# Mutations in a minibinder against a DUF922 domain-containing protein

The target was a DUF922 domain-containing protein from *Allomuricauda*.

Target sequence: MLFAVGRVLSQEVVIENDSLLLWQADRPLKWEDFKGVPKPVRSHNAAGTGPFIKYVYSTLEGRPPEFTFFTYFDKCRSWTITNSSEVLEHEQLHFDIAELYTRKIRKRFDSLVFEHITDKDIYFQEKQKIDDEYQECQNNYDYEVLANYPKFLEWRKRIDKELEELNEYEYVPEE

Starting binder sequence: MATLEEVIEFVKEHKRNPNLQIIFTDKGPGEETGPVVILLNGKPEASAELTAEETEEVEEAAR

The predicted pose of the binder on its target:
Amino acid sequence: MLFAVGRVLSQEVVIENDSLLLWQADRPLKWEDFKGVPKPVRSHNAAGTGPFIKYVYSTLEGRPPEFTFFTYFDKCRSWTITNSSEVLEHEQLHFDIAELYTRKIRKRFDSLVFEHITDKDIYFQEKQKIDDEYQECQNNYDYEVLANYPKFLEWRKRIDKELEELNEYEYVPEE
Amino acid sequence: MATLEEVIEFVKEHKRNPNLQIIFTDKGPGEETGPVVILLNGKPEASAELTAEETEEVEEAAR
Repeated sequence: MLFAVGRVLSQEVVIENDSLLLWQADRPLKWEDFKGVPKPVRSHNAAGTGPFIKYVYSTLEGRPPEFTFFTYFDKCRSWTITNSSEVLEHEQLHFDIAELYTRKIRKRFDSLVFEHITDKDIYFQEKQKIDDEYQECQNNYDYEVLANYPKFLEWRKRIDKELEELNEYEYVPEE
Repeated sequence: MATLEEVIEFVKEHKRNPNLQIIFTDKGPGEETGPVVILLNGKPEASAELTAEETEEVEEAAR
């Protein structure tokens, strides 16, 4: 197994433009990243515009499919009416949770490749399970933390630990 | 921009070529179509905006 097809795909990846920001360990969110139209209804999570997980994949005859996953922040769907650093920390953790589950997907997919699974439907089935866990995690975060800063700190500490445990699954753009 | 039929024909013609790469991109919420890009030796040879059903046809052609 010597082909490095996924590396060619990563060279064409959007790292940042007017609309999108790729998750990067050394690039925290800034309020200028929230370019959406402010809503009149109060919201601390950018009006339901969450970070999202995007993928590209390729197939080659007789080989496991190759997936590359990206954790993106959508600037145009994110908005703010505050400059509070505490609110920014809240939005940062939404983005970091998306990255955590992206790393979980990468890890699971690496194990499928190691087992030489070539059926792409198996990959999508496993991704769906992790996507469901991701959605549940984001929902629980919003529900538990609602205006409760001590709860936020507990979540921050837990997510930081889990990210560190999966540090080897961070995507680093070659640019 | 190629048609579905052109993409399928190209894939069938070159599917045994180890340097063929077919790139499928996740469709965003509410998007009916998404890009499929064909590379050969790292060079873009064709691309199309395909529905989920059309994308499945290309995937079947690549088997």

All structures and binding outcomes described here were predicted by computer, not measured.

## 1. p.Pro18Glu

With p.Pro18Glu, computed binding stayed about level with the starting design. Neither proline nor glutamate at this binder loop position made a lasting contact with the target, so the added charge apparently found no partner. The mutation was not kept.

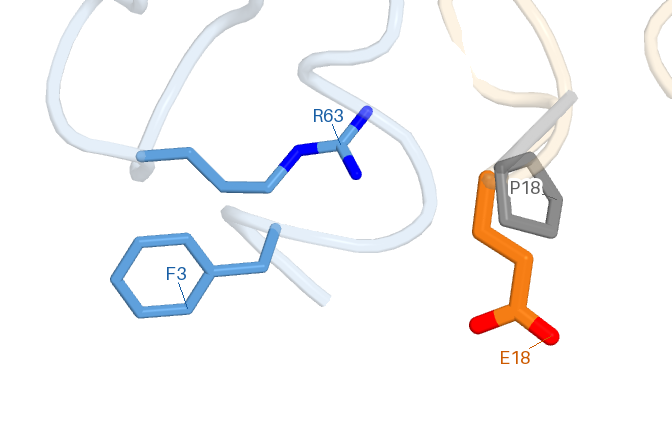
The p.Pro18Glu site with target Phe3 and Arg63; in close-ups, the old side chain is gray, the new one orange and target residues blue. Throughout, dashed lines are the polar contacts of just the one model drawn; only those that persist from model to model count as bonds in the text.

## 2. p.Thr25Met

Computed binding went down with p.Thr25Met. Thr25, in the binder's first strand, had rested against target Val56, whereas the variant could not be placed reliably. A long, flexible methionine may have suited this spot less well than compact, polar threonine, which was retained.

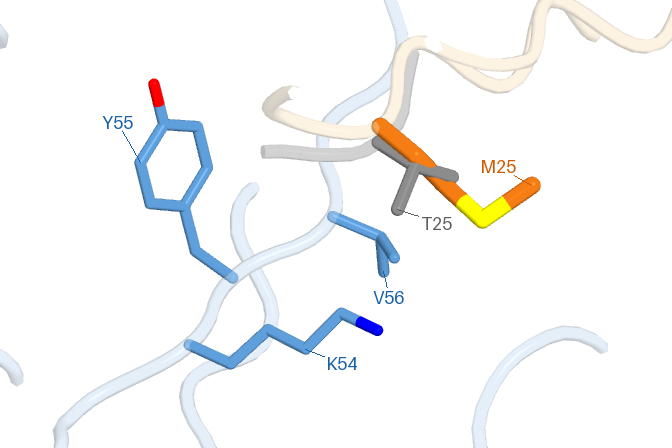
p.Thr25Met laid onto the earlier pose, with target Lys54, Tyr55 and Val56.

## 3. p.Arg16Met + p.Leu20Val

This pair left computed binding essentially unchanged. Binder loop residue 16 only grazed target Glu61 before and after. In the first strand, Val20 sat more closely against target Leu60 than leucine had, and its backbone hydrogen-bonded to target Arg63. Binder Asn17 and Ile22 also gained contacts, but none of this yielded a net benefit, and the starting design remained the reference.

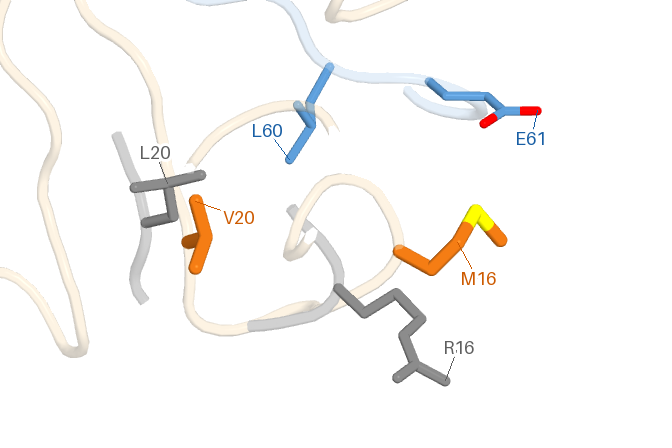
p.Arg16Met + p.Leu20Val, with target Leu60 and Glu61.

## 4. p.Ile23Pro

The p.Ile23Pro mutation lowered computed binding and was dropped. Binder Ile23 had only brushed target Leu9, Val56 and Tyr57, yet the variant had no dependable pose. Proline lacks an amide hydrogen and restricts the backbone, so it probably distorted the strand whose adjacent Phe24 paired with target Tyr57.

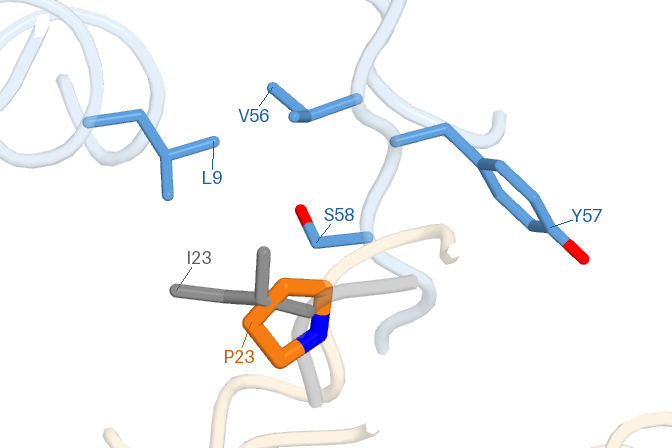
p.Ile23Pro laid onto the earlier pose, with target Leu9, Val56, Tyr57 and Ser58.

## 5. p.Ile22Val + p.Asp26Ser

Together, these mutations sent computed binding down, and both were discarded. Binder Ile22 had lightly touched target residues 57–59, while Asp26, just past the strand, had packed against target Tyr55 and shared a backbone hydrogen bond with it. The variant's placement was uncertain, and either shortened side chain could have been responsible.

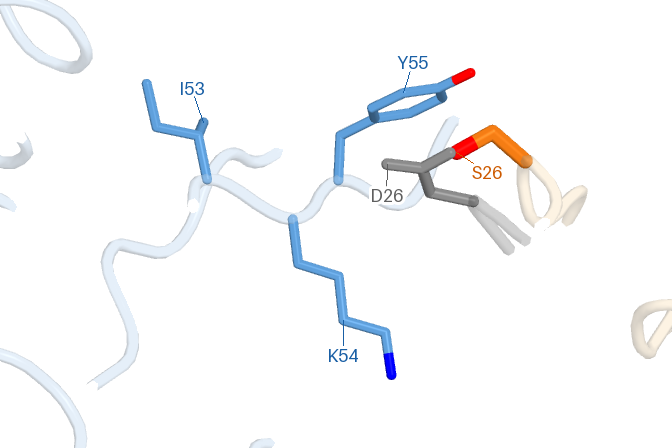
p.Asp26Ser in the variant laid onto the earlier pose, with target Ile53, Lys54 and Tyr55.

## 6. p.Ala62Tyr

Computed binding held steady with p.Ala62Tyr. The alanine, in the binder's second helix, had made no persistent target contact. Tyrosine reached target Thr59 and hydrogen-bonded to the backbone of target Glu61, but these additions brought no evident advantage and the mutation was left behind.

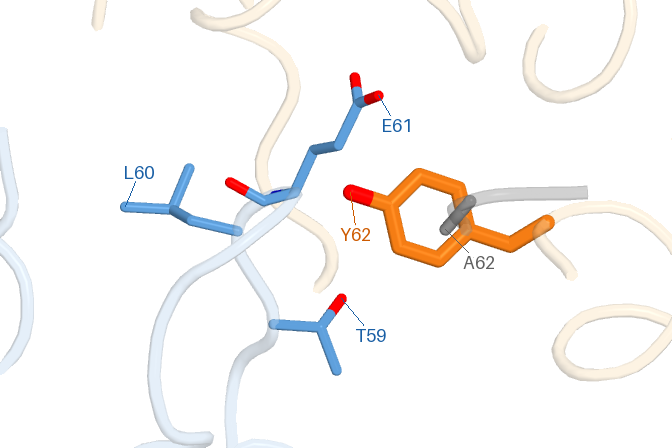
p.Ala62Tyr, with target Thr59, Leu60 and Glu61.

## 7. p.Thr25Ile + p.Gly42Asn

Computed binding fell for this pair, which was not adopted. With no reliable pose, the packing of binder residue 25 on target Val56 could not be confirmed. Isoleucine preserved threonine's branching but added bulk and removed the hydroxyl. Binder Gly42 had no regular target contact, although replacing a loop glycine could also have strained the fold.

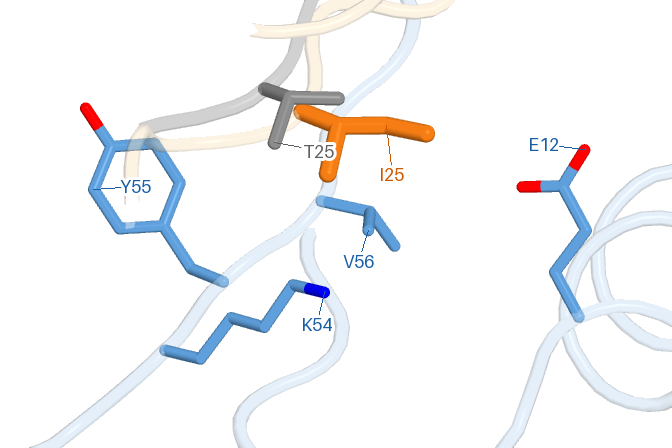
p.Thr25Ile, with target Glu12, Lys54, Tyr55 and Val56.

## 8. p.Gln21Tyr

The p.Gln21Tyr mutation made little difference to computed binding. In the binder's first strand, Gln21 had skimmed target Val5, Ser58 and Leu60, whereas the ring packed against target Val5 and Arg63. Binder Ile22 gained a backbone hydrogen bond to target Ser58, and binder Leu39 met target Val8. The aromatic group was thus tolerated, but not retained.

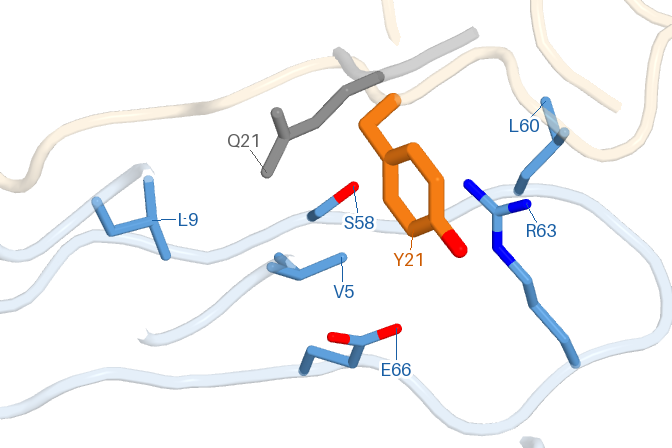
p.Gln21Tyr, with target Val5, Leu9, Ser58, Leu60, Arg63 and Glu66.

## 9. p.Ile23Val

Computed binding was about the same with p.Ile23Val. Valine settled against target Val5 and Leu9, while binder Glu59 stopped packing on target Lys120. Unlike proline, valine presumably preserved the strand geometry and hydrophobic character of isoleucine. The starting sequence remained the best design so far.

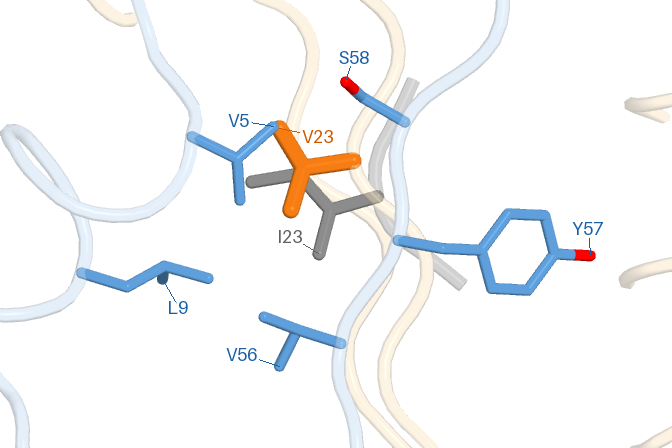
p.Ile23Val, with target Val5, Leu9, Val56, Tyr57 and Ser58.

## 10. p.Phe24Trp

With p.Phe24Trp, computed binding went up sharply. Tryptophan kept this strand position's packing and backbone pairing with target Tyr57 and added a hydrogen bond to target Thr59. The indole offers a broader surface and an NH donor that phenylalanine lacks, which plausibly explained the gain.

Elsewhere, binder Glu31 formed a salt bridge with target Lys54, and binder Arg63 no longer lay near the like-charged target Lys120. Binder Glu59 lost its hydrogen bond to target Tyr57 and its packing on Lys120, but kept the salt bridge to that lysine. This became the best design so far and the basis for subsequent mutations.

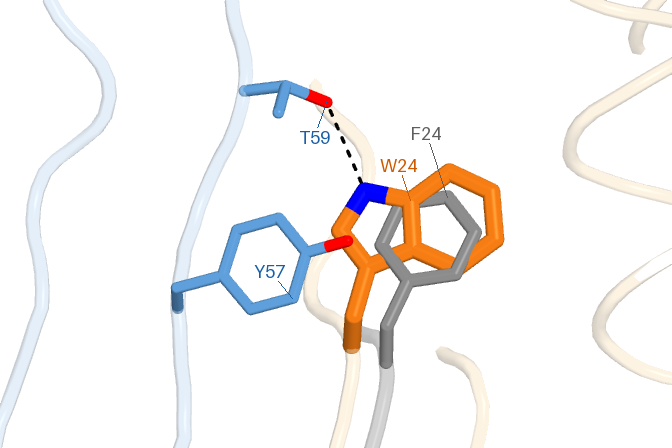
p.Phe24Trp, with target Tyr57 and Thr59.

## 11. p.Pro18Glu + p.Leu39Gln

Computed binding dropped steeply with this pair, which was rejected. Binder residue 18 still only grazed target Leu60 and Glu61, and Gln39, in the second strand, newly brushed target Ser10. Binder Gln21 gained packing on target Ser58, but the salt bridge from binder Glu31 to target Lys54 disappeared. Since p.Pro18Glu had been neutral in the starting design, the polar Gln39 was the likelier cause, perhaps by unsettling the binder's own packing.

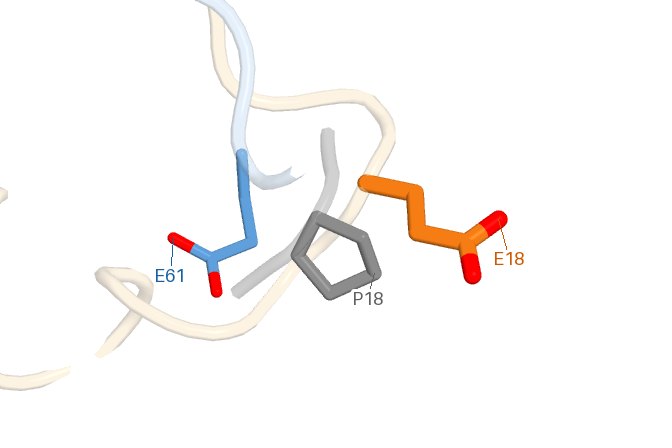
p.Pro18Glu, with target Glu61.

## 12. p.Thr25Trp + p.Glu59Ile

These mutations drove computed binding far down and were set aside. No trustworthy pose emerged. Tryptophan may have crowded the place where binder Thr25 met target Val56, and isoleucine in the second helix could not reproduce Glu59's salt bridge with target Lys120. Their separate effects were unresolved.

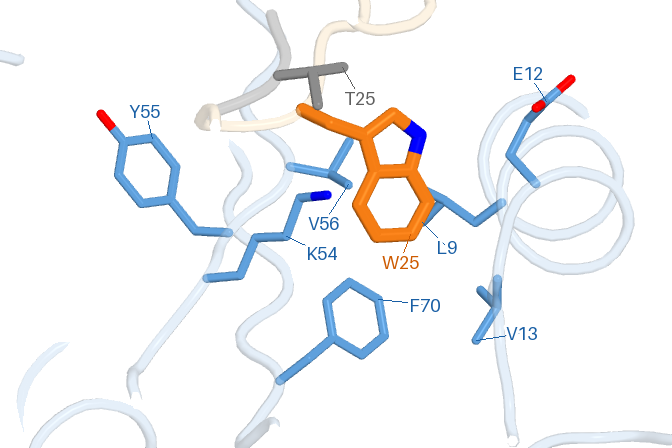
p.Thr25Trp, with target Leu9, Glu12, Val13, Lys54, Tyr55, Val56 and Phe70.

## 13. p.Pro29Ser

A large fall in computed binding followed p.Pro29Ser. Binder Pro29 had nestled against target Phe52 and Arg77, whereas the serine variant had no well-defined placement. The proline ring probably both supplied a nonpolar surface and stiffened its loop, roles that serine fills poorly. Proline stayed.

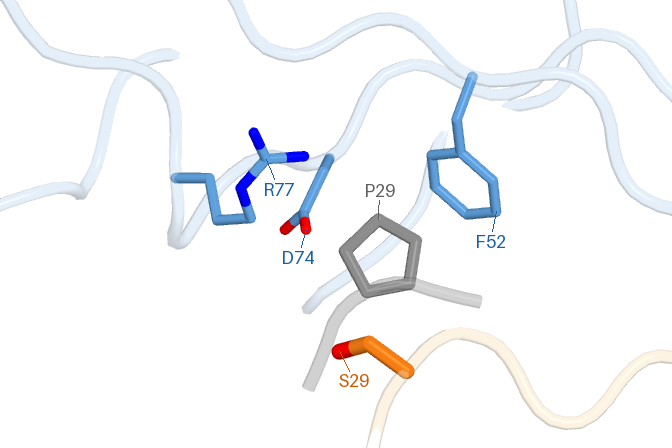
p.Pro29Ser laid onto the earlier pose, with target Phe52, Asp74 and Arg77.

## 14. p.Pro18Leu + p.Gln21His

Computed binding went down markedly with this pair, and neither mutation was kept. In the best design so far, binder Pro18 was peripheral, but Gln21 hydrogen-bonded to target Ser58 and leaned on target Leu60. The variant's pose was unreliable. Histidine may have failed to reproduce those contacts, though an effect of Leu18 could not be excluded.

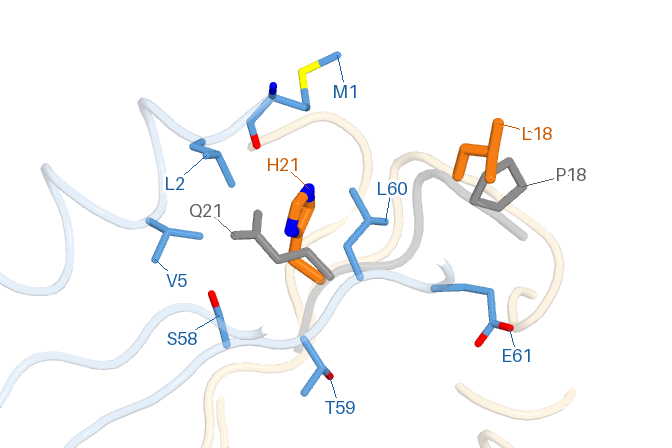
p.Pro18Leu + p.Gln21His, with target Met1, Leu2, Val5, Ser58, Thr59, Leu60 and Glu61.

## 15. p.Gln21His + p.Ile23Val

Here computed binding fell heavily, and the pair was discarded. Without a credible pose, neither binder Gln21's contacts nor Ile23's packing on target Val5 had a clear replacement. His21 was shared with design 14 and Val23 had been tolerated before Trp24 was introduced, which pointed toward histidine without isolating it.

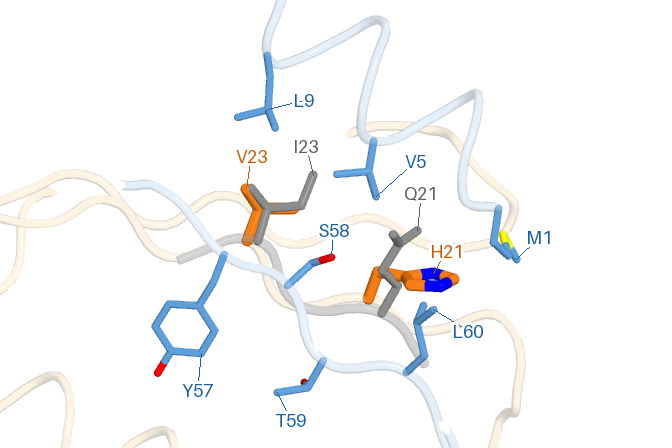
p.Gln21His + p.Ile23Val, with target Met1, Val5, Leu9, Tyr57, Ser58, Thr59 and Leu60.

## 16. p.Glu59Phe

On its own, p.Glu59Phe took computed binding far down. Phenylalanine removed the charge that had paired with target Lys120, and the binder could no longer be positioned with confidence. Consistent with design 12, this helix position seemed to favor an acid over a hydrophobic group. Glutamate was retained.

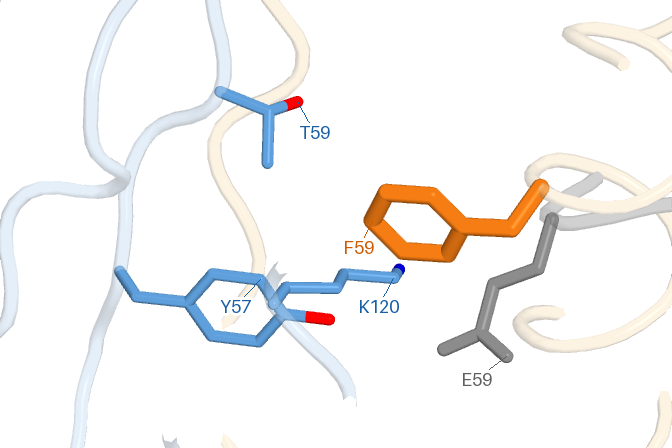
p.Glu59Phe laid onto the earlier pose, with target Tyr57, Thr59 and Lys120.

## 17. p.Leu20Ile + p.Asp26Asn

Computed binding declined sharply with this pair. Binder residue 20 remained in glancing contact with target residues 59–61. Asn26 preserved the interactions with target Tyr55 and added hydrogen bonds involving target Ile53 and Lys54, while binder Gln21 gained packing on target Ser58. These contacts did not explain the decline, although losing a negative charge near Lys54 might have mattered. Neither mutation was carried forward.

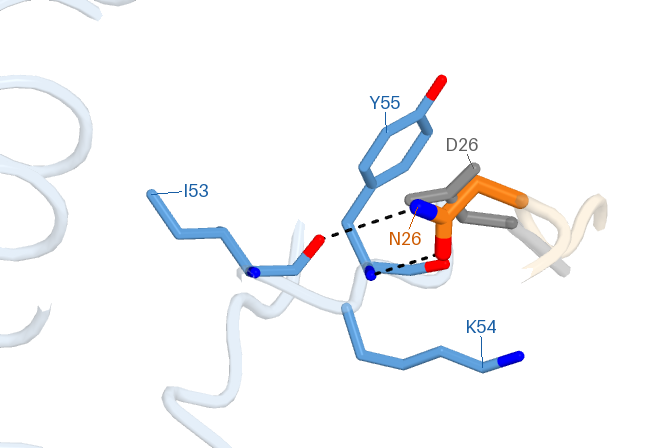
p.Asp26Asn, with target Ile53, Lys54 and Tyr55.

## 18. p.Arg16Gln + p.Trp24Tyr

This combination sent computed binding far down and was dropped. Gln16 lost the salt bridge that binder Arg16 had made with target Glu61 in the best design so far. Tyr24 still paired with and packed on target Tyr57 but, like phenylalanine, made no hydrogen bond to target Thr59. Either loss could have contributed, and a restored hydrogen bond from binder Glu59 to target Tyr57 did not compensate.

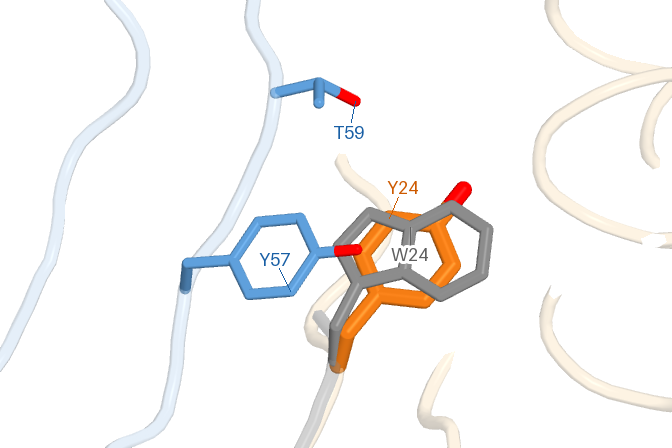
p.Trp24Tyr, with target Tyr57 and Thr59.

## 19. p.Pro44Val + p.Glu59Asp

Computed binding went up with this pair, and both mutations were kept. Binder residue 44, in the third strand, had no sustained target contact before or after, and Asp59 maintained the salt bridge with target Lys120. The contacts therefore left the gain unexplained. Valine may have suited the strand better than proline, or the shorter acid may have sat more favorably, but neither was tested alone.

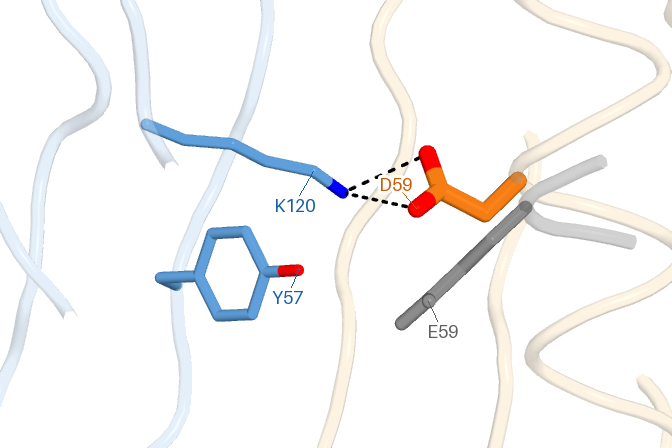
p.Glu59Asp, with target Tyr57 and Lys120.

## Final design and target preferences

Design 19 was the best overall, carrying p.Phe24Trp + p.Pro44Val + p.Glu59Asp. Its computed binding was far above that of the starting design, and its interface was predicted with confidence.

Final binder sequence: MATLEEVIEFVKEHKRNPNLQIIWTDKGPGEETGPVVILLNGKVEASAELTAEETEEVDEAAR

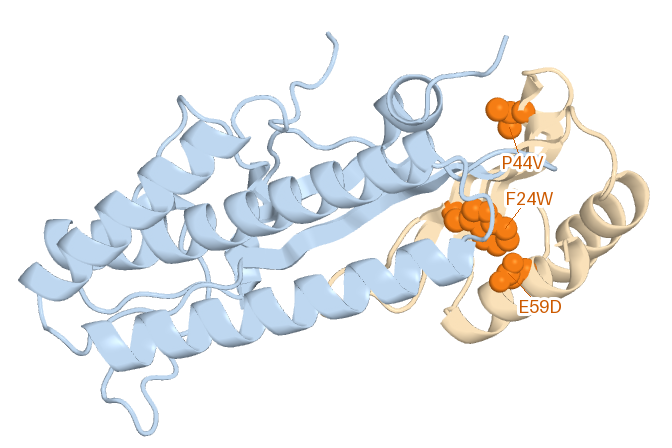
The final complex, with the target pale blue, the binder pale orange and side chains that differ from the start as orange spheres.

The predictions favored a binder strand running alongside the target's strand, with the backbones of binder Ile22, Trp24 and Asp26 paired to target Thr59, Tyr57 and Tyr55, respectively. Tryptophan at 24, which packed on Tyr57 and hydrogen-bonded to Thr59, gave the clearest gain. Around it, they favored binder Gln21 at target Ser58 and Leu60, a branched hydrophobic residue at 23 facing helical target Val8 and Leu9, compact Thr25 on target Val56, and Pro29 against target Phe52 and Arg77.

Complementary charges flanked this core. An acid at binder position 59 facing target Lys120 had the strongest support, while binder Arg16, Glu31 and Arg63 paired with target Glu61, Lys54 and Asp121, respectively, although binder Arg63 also lay near Lys120.

The predictions disfavored proline at binder position 23, larger residues at 25, serine at 29 and hydrophobic residues at 59. Histidine at 21, glutamine at 39 and loss of the acid at 26 also appeared unfavorable, but were seen only alongside other mutations. Extra contacts alone, as at positions 20, 21 and 62, did not raise computed binding.